User: My target is a bacterial HTH cro/C1-type domain-containing protein: MDRGQRARLIRTTRTKLGLSQGEFANRFHVPVGTLRDWEQARATAPDFAIAYVRVIGQYPEMVAKAVA

The starting binder is an antibody Fv: VH: EVQLVESGAEVKKPGASVKVSCKASGYTFNDHIIHWVRQAPGQRLEWMGWINPLLDLTKYSQKFQDRVTITRDTSASTAYMELSSLRSEDTAIYYCARLLLVYDSDLGIYARAGLGYWGQGTLVTVSS VL: QSALTQPASVSGSPGQSITISCTGTSSDLGEYTAVSWFQQHPGKAPKLMLYDDSKRPSGVSSRFSGSKSGNTASLTISGLQAEDEADYYCSSIADDGKAVFGGGTKLTVL

How does it sit on the target?

Model: All structures and outcomes here are computed predictions, with no binding measurements behind them. HC and LC mark the binder's heavy and light chains, each numbered sequentially.

In CDR-H2, HC Trp50 rests on target Gly18, while HC Asn52 and Lys59 hydrogen-bond to the backbone at target Leu17 and Gly18. HC Leu54 and Leu55 cover the target's Pro60 and Glu61 patch. In CDR-H3, HC Leu101 meets target Lys16 and HC Ile109 meets Arg8. Salt bridges join HC Lys59, LC Asp52 and LC Asp95 to target Glu23, Arg8 and Arg14, respectively.

User: What does changing HC leucine 107 to tryptophan and LC aspartate 96 to leucine do?

Model: HC Leu107 grazes target Met1 and Gln5, and LC Asp96 grazes Gly18. The modelled interface deteriorates sharply. The tryptophan lies against target Gln5 and the leucine against Ser20. Hydrophobic groups may suit these polar neighbours poorly, but neither change is isolated.

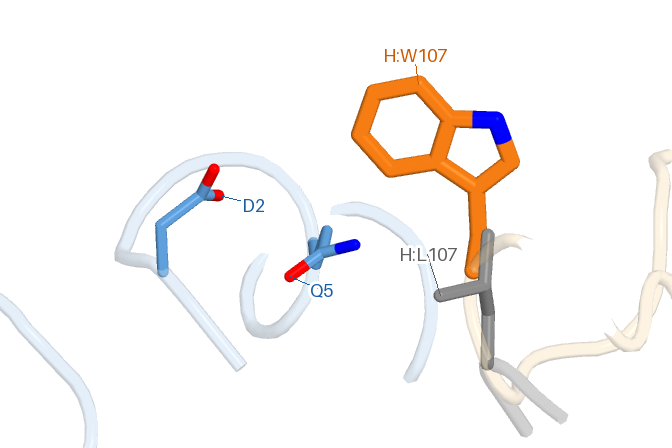
HC leucine 107 to tryptophan near target Asp2 and Gln5, with the old side chain gray, the new orange and target residues blue. The close-ups each come from a single predicted structure, whose polar contacts are dashed; only those that persist from model to model count as bonds in the text.

User: Back on the starting design, what about HC leucine 101 to isoleucine and isoleucine 109 to aspartate?

Model: The originals lean on target Lys16 and Arg8, respectively. This step makes the modelled interface deteriorate. HC Asp109 contacts target Leu9 and hydrogen-bonds to its backbone, but HC Ile101 has no lasting contact. Losing the original packing may outweigh the new bond.

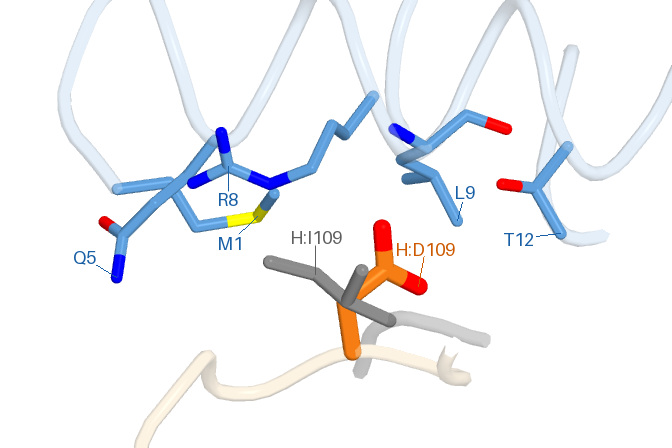
HC isoleucine 109 to aspartate, with target Arg8, Leu9 and Thr12.

User: And HC leucine 101 to tyrosine with LC lysine 98 to arginine?

Model: HC Leu101 touches target Lys16, while LC Lys98 has no regular target partner. The modelled interface improves, making this the running best. HC Tyr101 still meets Lys16, perhaps offering its long side chain a broader surface. LC Arg98 stays unengaged, and LC Asp95 loses a backbone hydrogen bond with target Arg14. This step alone cannot divide the credit.

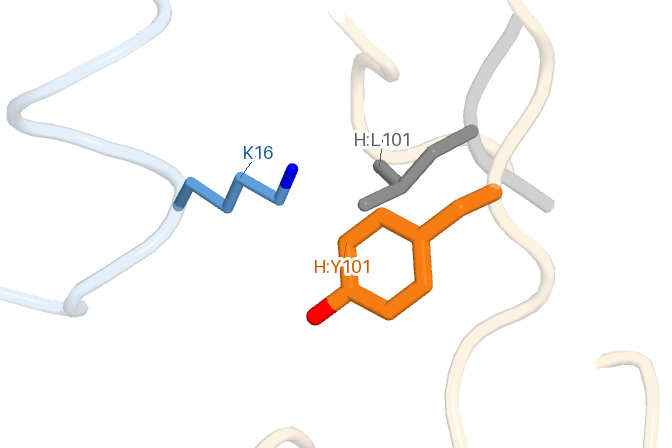
HC leucine 101 to tyrosine beside target Lys16.

User: Suppose the only change is HC tyrosine 101 to leucine?

Model: The tyrosine lies against target Lys16. Without it, the modelled interface deteriorates. Leucine keeps that contact, HC Ile33 reaches target Leu17, and the LC Asp95 backbone bond returns, so the contacts don't explain the decline. Tyrosine appears useful in this background and stays.

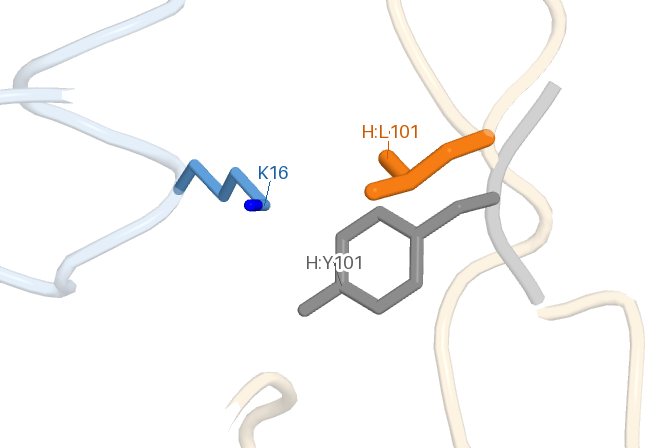
HC tyrosine 101 to leucine beside target Lys16.

User: What about LC alanine 34 to glycine?

Model: This CDR-L1 alanine has no consistent target contact. The modelled interface is essentially unchanged. Glycine makes none either, which probably explains the indifference, and alanine is retained.

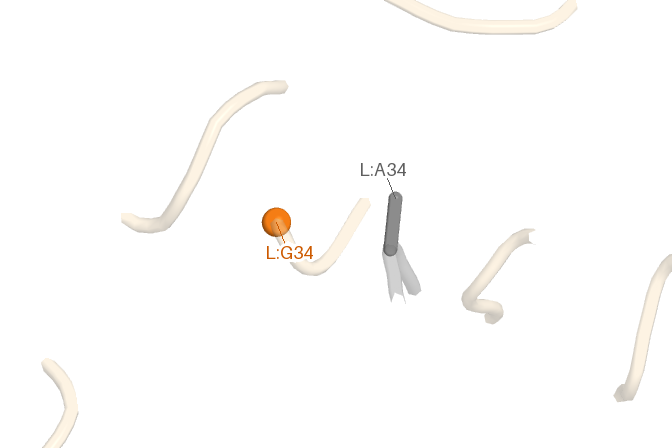
LC alanine 34 to glycine, with no target residue near enough to draw.

User: Take HC lysine 59 to tryptophan, leucine 107 to glutamate and tyrosine 110 to threonine, plus LC tyrosine 32 to glutamine.

Model: HC Lys59 holds target Gly18 and Glu23. In the running best, HC Leu107 lies against target Arg8 and Leu9, with a backbone hydrogen bond to Arg54. HC Tyr110 makes a backbone bond with target Lys16, and LC Tyr32 both packs and makes a backbone bond with Arg11. The modelled interface deteriorates severely. No reliable pose emerges, so the damage cannot be traced to one change.

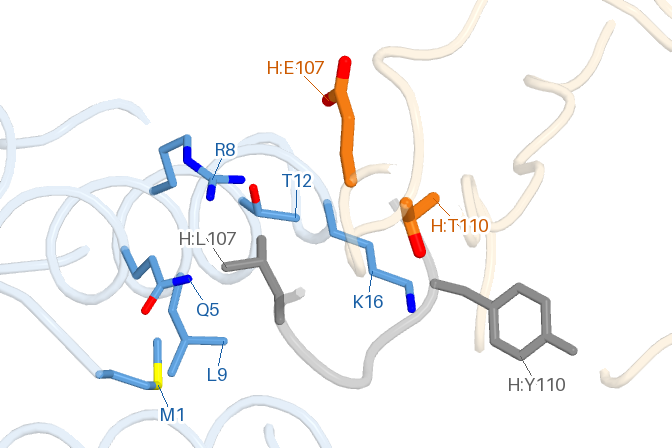
HC leucine 107 to glutamate and tyrosine 110 to threonine, overlaid on the earlier pose near target Arg8, Leu9 and Lys16.

User: How do HC aspartate 104 to asparagine and leucine 107 to aspartate fare?

Model: HC Asp104 forms a salt bridge with target Arg8, and HC Leu107 contacts Arg8, Leu9 and Arg54. The modelled interface holds about level, and neither change is kept. HC Asn104 disengages and HC Asp107 only brushes target Met1 and Gln5. New packing between HC Ile109 and target Gln5 may compensate.

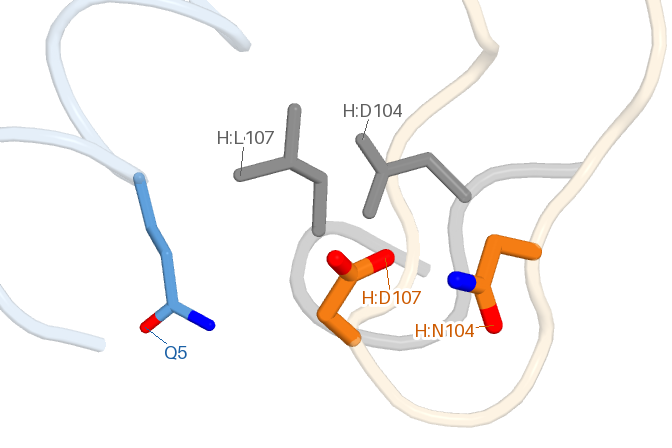
HC leucine 107 to aspartate and aspartate 104 to asparagine near target Gln5, with the old binder overlaid on the new pose.

User: And HC asparagine 52 to valine with leucine 107 to tyrosine?

Model: HC Asn52 hydrogen-bonds to the backbone of target Leu17, and HC Leu107 again meets Arg8, Leu9 and Arg54. There is a large deterioration in the modelled interface. The binder's placement becomes uncertain. Valine's side chain cannot supply that hydrogen bond, though the bulkier tyrosine could also be responsible.

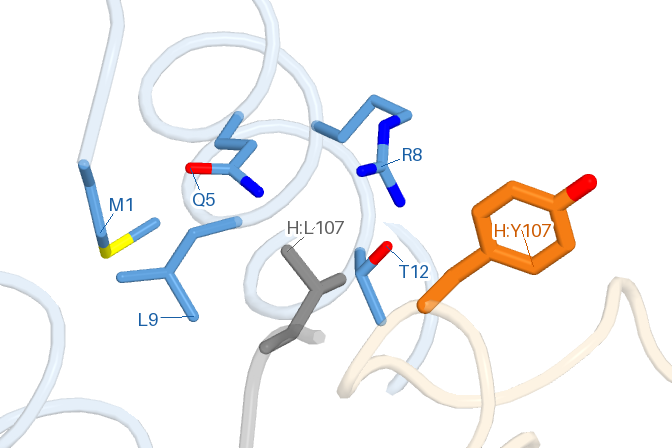
HC leucine 107 to tyrosine, overlaid on the earlier pose near target Arg8, Leu9 and Thr12.

User: What happens with HC leucine 55 to isoleucine?

Model: The leucine rests against target Glu61. The modelled interface deteriorates. Isoleucine only skims target Leu17 and Arg27. Since both are hydrophobic and equal in size, the position of the branch probably matters.

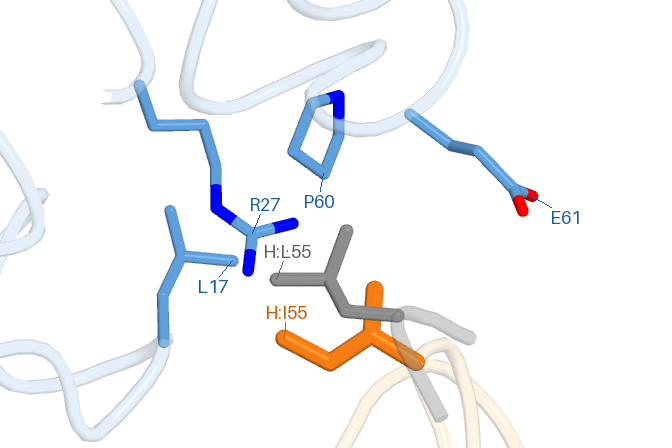
HC leucine 55 to isoleucine among target Leu17, Arg27, Pro60 and Glu61.

User: What about HC leucine 57 to valine and arginine 112 to phenylalanine?

Model: HC Leu57 sits against target Leu19, while HC Arg112 just reaches Thr15. Here the modelled interface deteriorates greatly. HC Val57 merely brushes target Leu19 and Arg27, and HC Lys59 loses its bond to Gly18, although HC Phe112 gains target Arg8 and HC Ile33 gains Leu17. The shorter valine may loosen CDR-H2, but its effect is not isolated.

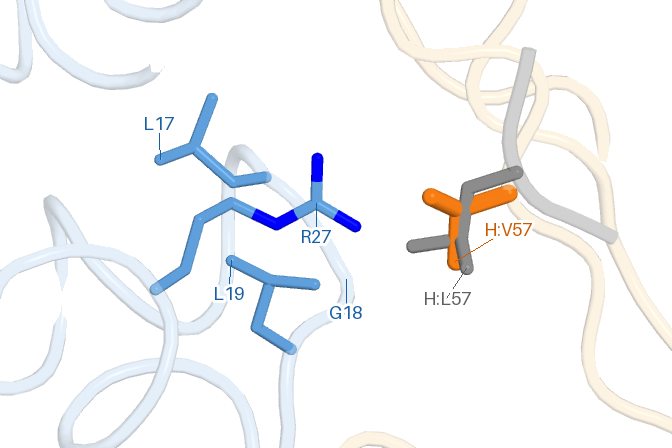
HC leucine 57 to valine, with target Leu17, Gly18, Leu19 and Arg27.

User: And LC alanine 94 to leucine?

Model: This CDR-L3 alanine makes no sustained target contact. The modelled interface improves, so LC Leu94 joins HC Tyr101 and LC Arg98 in the running best. The leucine is also unengaged, but LC Asp95 regains its backbone bond with target Arg14, and HC Leu107 reaches Thr12. The larger side chain may help position the loops.

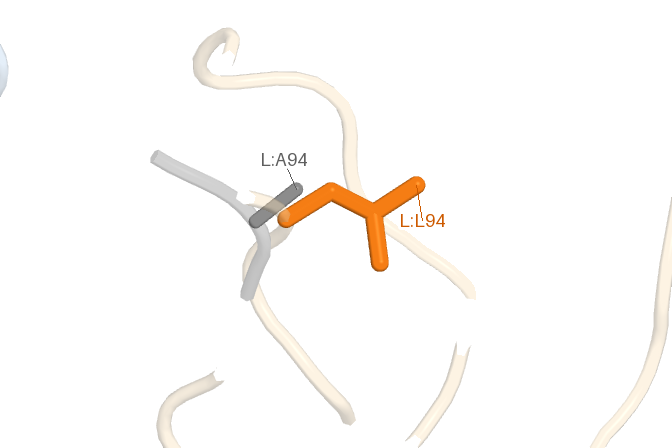
LC alanine 94 to leucine, with no target residue near enough to draw.

User: What follows from HC tyrosine 101 to leucine with LC tyrosine 32 to aspartate?

Model: HC Tyr101 touches target Lys16. LC Tyr32 has a backbone bond with target Arg11, and both packs and hydrogen-bonds with Gln40. The modelled interface stays much the same, and the running best stands. HC Leu101 keeps Lys16, while LC Asp32 keeps the backbone bond and trades Gln40 for a salt bridge with Arg11. That may offset the cost seen earlier for leucine.

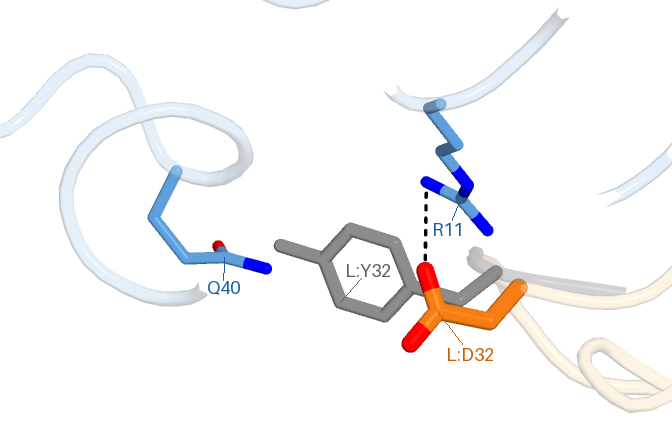
LC tyrosine 32 to aspartate near target Arg11 and Gln40.

User: Suppose those two changes come with HC aspartate 31 to asparagine and leucine 99 to glutamine?

Model: The tyrosines start with the contacts just described, and neither HC Asp31 nor HC Leu99 steadily touches the target. With all four, the modelled interface improves, giving a new running best. HC Leu101 meets target Lys16, LC Asp32 keeps only its backbone bond with Arg11, and HC Leu55 gains Leu17. Comparison with the previous step points to HC Asn31, HC Gln99 or both, presumably acting indirectly, since neither engages the target.

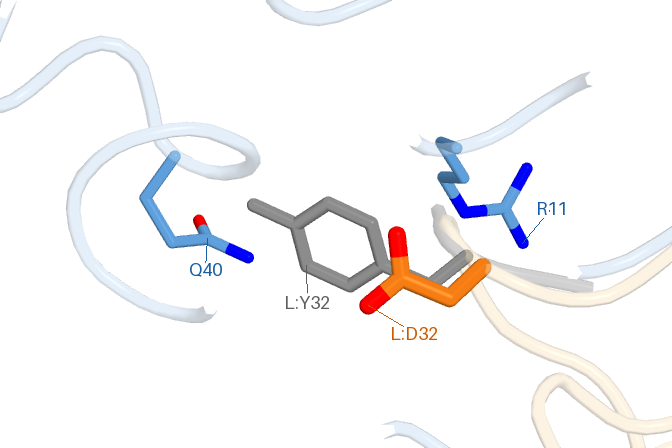
LC tyrosine 32 to aspartate, shown with target Arg11 and Gln40.

User: Consider HC leucine 54 to histidine, leucine 107 to tryptophan and arginine 112 to histidine, plus LC aspartate 95 to tryptophan.

Model: HC Leu54 covers target Pro60 and Glu61, HC Leu107 covers Arg8, Leu9 and Thr12, and HC Arg112 meets Thr15 near Arg11. LC Asp95 forms salt bridges with target Arg11 and Arg14. The modelled interface deteriorates drastically. No trustworthy pose remains; lost charge pairing and added bulk are both plausible causes.

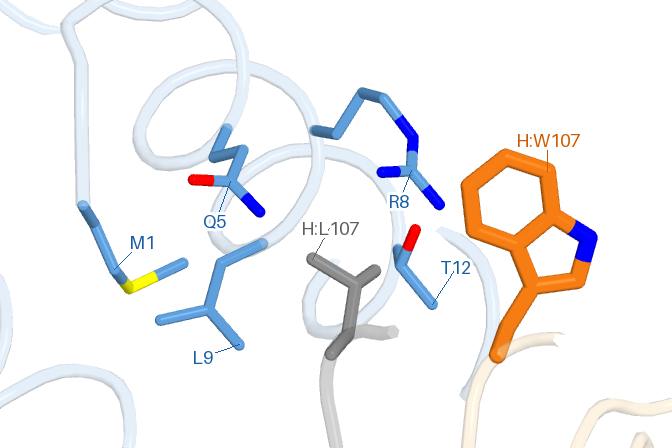
HC leucine 107 to tryptophan, overlaid on the earlier pose near target Arg8, Leu9 and Thr12.

User: What about HC tyrosine 110 to tryptophan, alanine 111 to tyrosine and arginine 112 to asparagine, with LC leucine 94 to glycine?

Model: HC Tyr110 skims target Thr12 and Lys16, HC Ala111 skims Thr12, and HC Arg112 rests on Thr15. LC Leu94 has no stable target partner. Together these changes make the modelled interface deteriorate. HC Trp110 grazes target Lys16, HC Asn112 bonds to its backbone, and HC Tyr111 takes Thr12. HC Leu107 swaps target Thr12 for Gln5, HC Leu55 loses Pro60, and HC Leu101 loses Lys16. The new contacts may come at the expense of better ones.

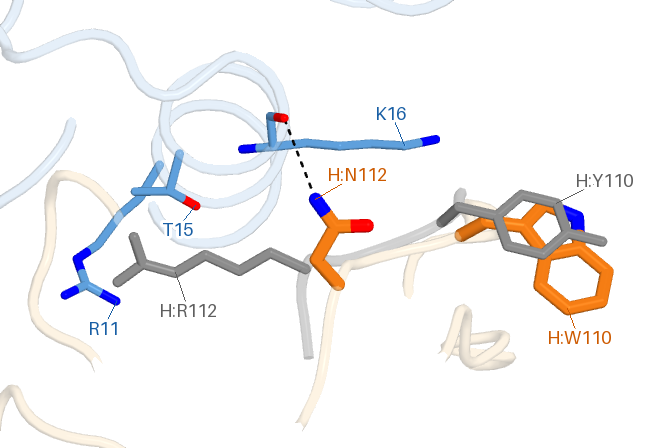
HC arginine 112 to asparagine and tyrosine 110 to tryptophan, with target Arg11, Thr15 and Lys16.

User: And HC aspartate 104 to phenylalanine with isoleucine 109 to leucine?

Model: HC Asp104 pairs with target Arg8, and HC Ile109 lies against Leu9 and Thr12. The modelled interface deteriorates steeply. HC Phe104 finds no partner, HC Leu109 keeps only target Leu9, and HC Arg112 leaves Thr15. LC Lys55 now sits near target Arg8, positive beside positive. The salt bridge was lost harmlessly earlier, so disturbed packing and repulsion may matter more.

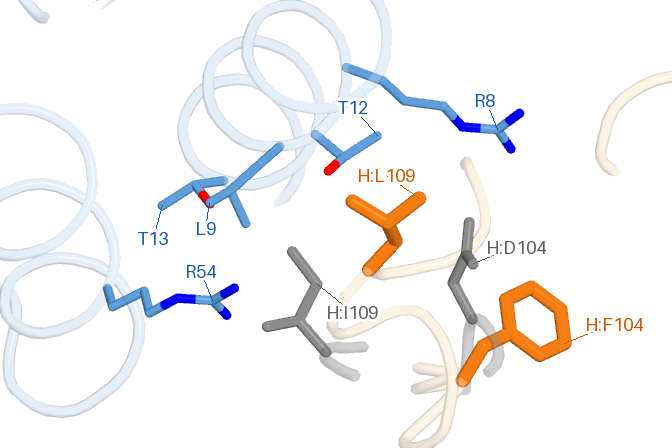
HC isoleucine 109 to leucine and aspartate 104 to phenylalanine, with target Arg8, Leu9 and Thr12.

User: How about HC asparagine 52 to methionine, leucine 55 to threonine, leucine 101 to tryptophan and alanine 111 to threonine?

Model: HC Asn52 bonds to the backbone of target Leu17, and HC Leu55 covers Leu17, Pro60 and Glu61. HC Leu101 meets target Lys16, and HC Ala111 brushes Thr12. A large deterioration of the modelled interface follows. The new residues lie against target Leu17, Arg27, Lys16 and Thr12, respectively. HC Leu107 gains target Gln5 and Arg54, but it and HC Ile109 lose Thr12, and HC Leu57 loses Leu19. The missing hydrogen bond and lost hydrophobic packing probably contribute.

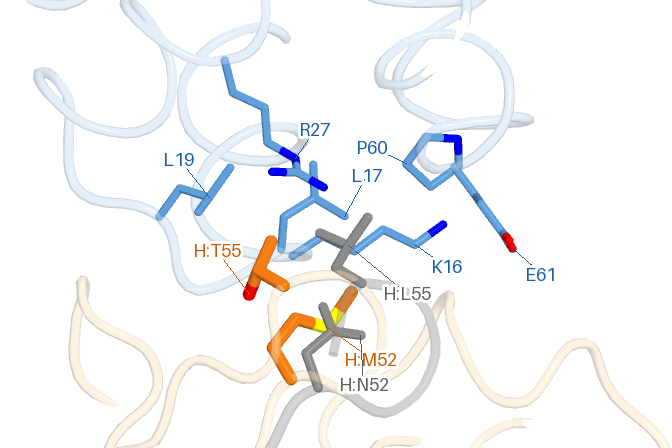
HC leucine 55 to threonine and asparagine 52 to methionine, with target Leu17, Arg27, Pro60 and Glu61.

User: Which design is best overall?

Model: It carries HC Asn31 and Gln99 with LC Asp32, Leu94 and Arg98, while HC 101 is leucine again. Its modelled interface is confidently predicted and greatly improved over the start.

Its sequence is: VH: EVQLVESGAEVKKPGASVKVSCKASGYTFNNHIIHWVRQAPGQRLEWMGWINPLLDLTKYSQKFQDRVTITRDTSASTAYMELSSLRSEDTAIYYCARQLLVYDSDLGIYARAGLGYWGQGTLVTVSS VL: QSALTQPASVSGSPGQSITISCTGTSSDLGEDTAVSWFQQHPGKAPKLMLYDDSKRPSGVSSRFSGSKSGNTASLTISGLQAEDEADYYCSSILDDGRAVFGGGTKLTVL

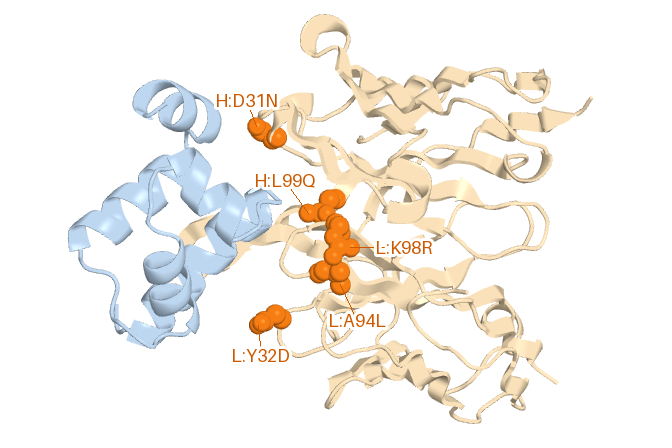
The whole final complex, with the target pale blue, the binder pale orange and side chains that differ from the start as orange spheres.

User: What does this target want from a binder?

Model: The predictions favor polar anchors on the target's Leu17 and Gly18 backbone, supplied by HC Asn52 and Lys59, with the lysine also pairing with Glu23. Around them, leucines at HC 54, 55 and 57 cover target Leu17, Leu19, Pro60 and Glu61. Even isoleucine is disfavored at HC 55.

Along the target helix from Arg8 to Lys16, the favored design places aliphatic side chains at HC 101, 107 and 109, though tyrosine also suits HC 101. Aspartates at HC 104 and LC 95 meet the target's arginines, the former apparently replaceable in one setting. Indirect support counts too, notably from leucine at LC 94.

The predictions disfavor combinations that remove the CDR-H2 anchors, shorten HC 57, or put aromatics at HC 104, HC 107 or LC 95, although none of those changes is assessed alone.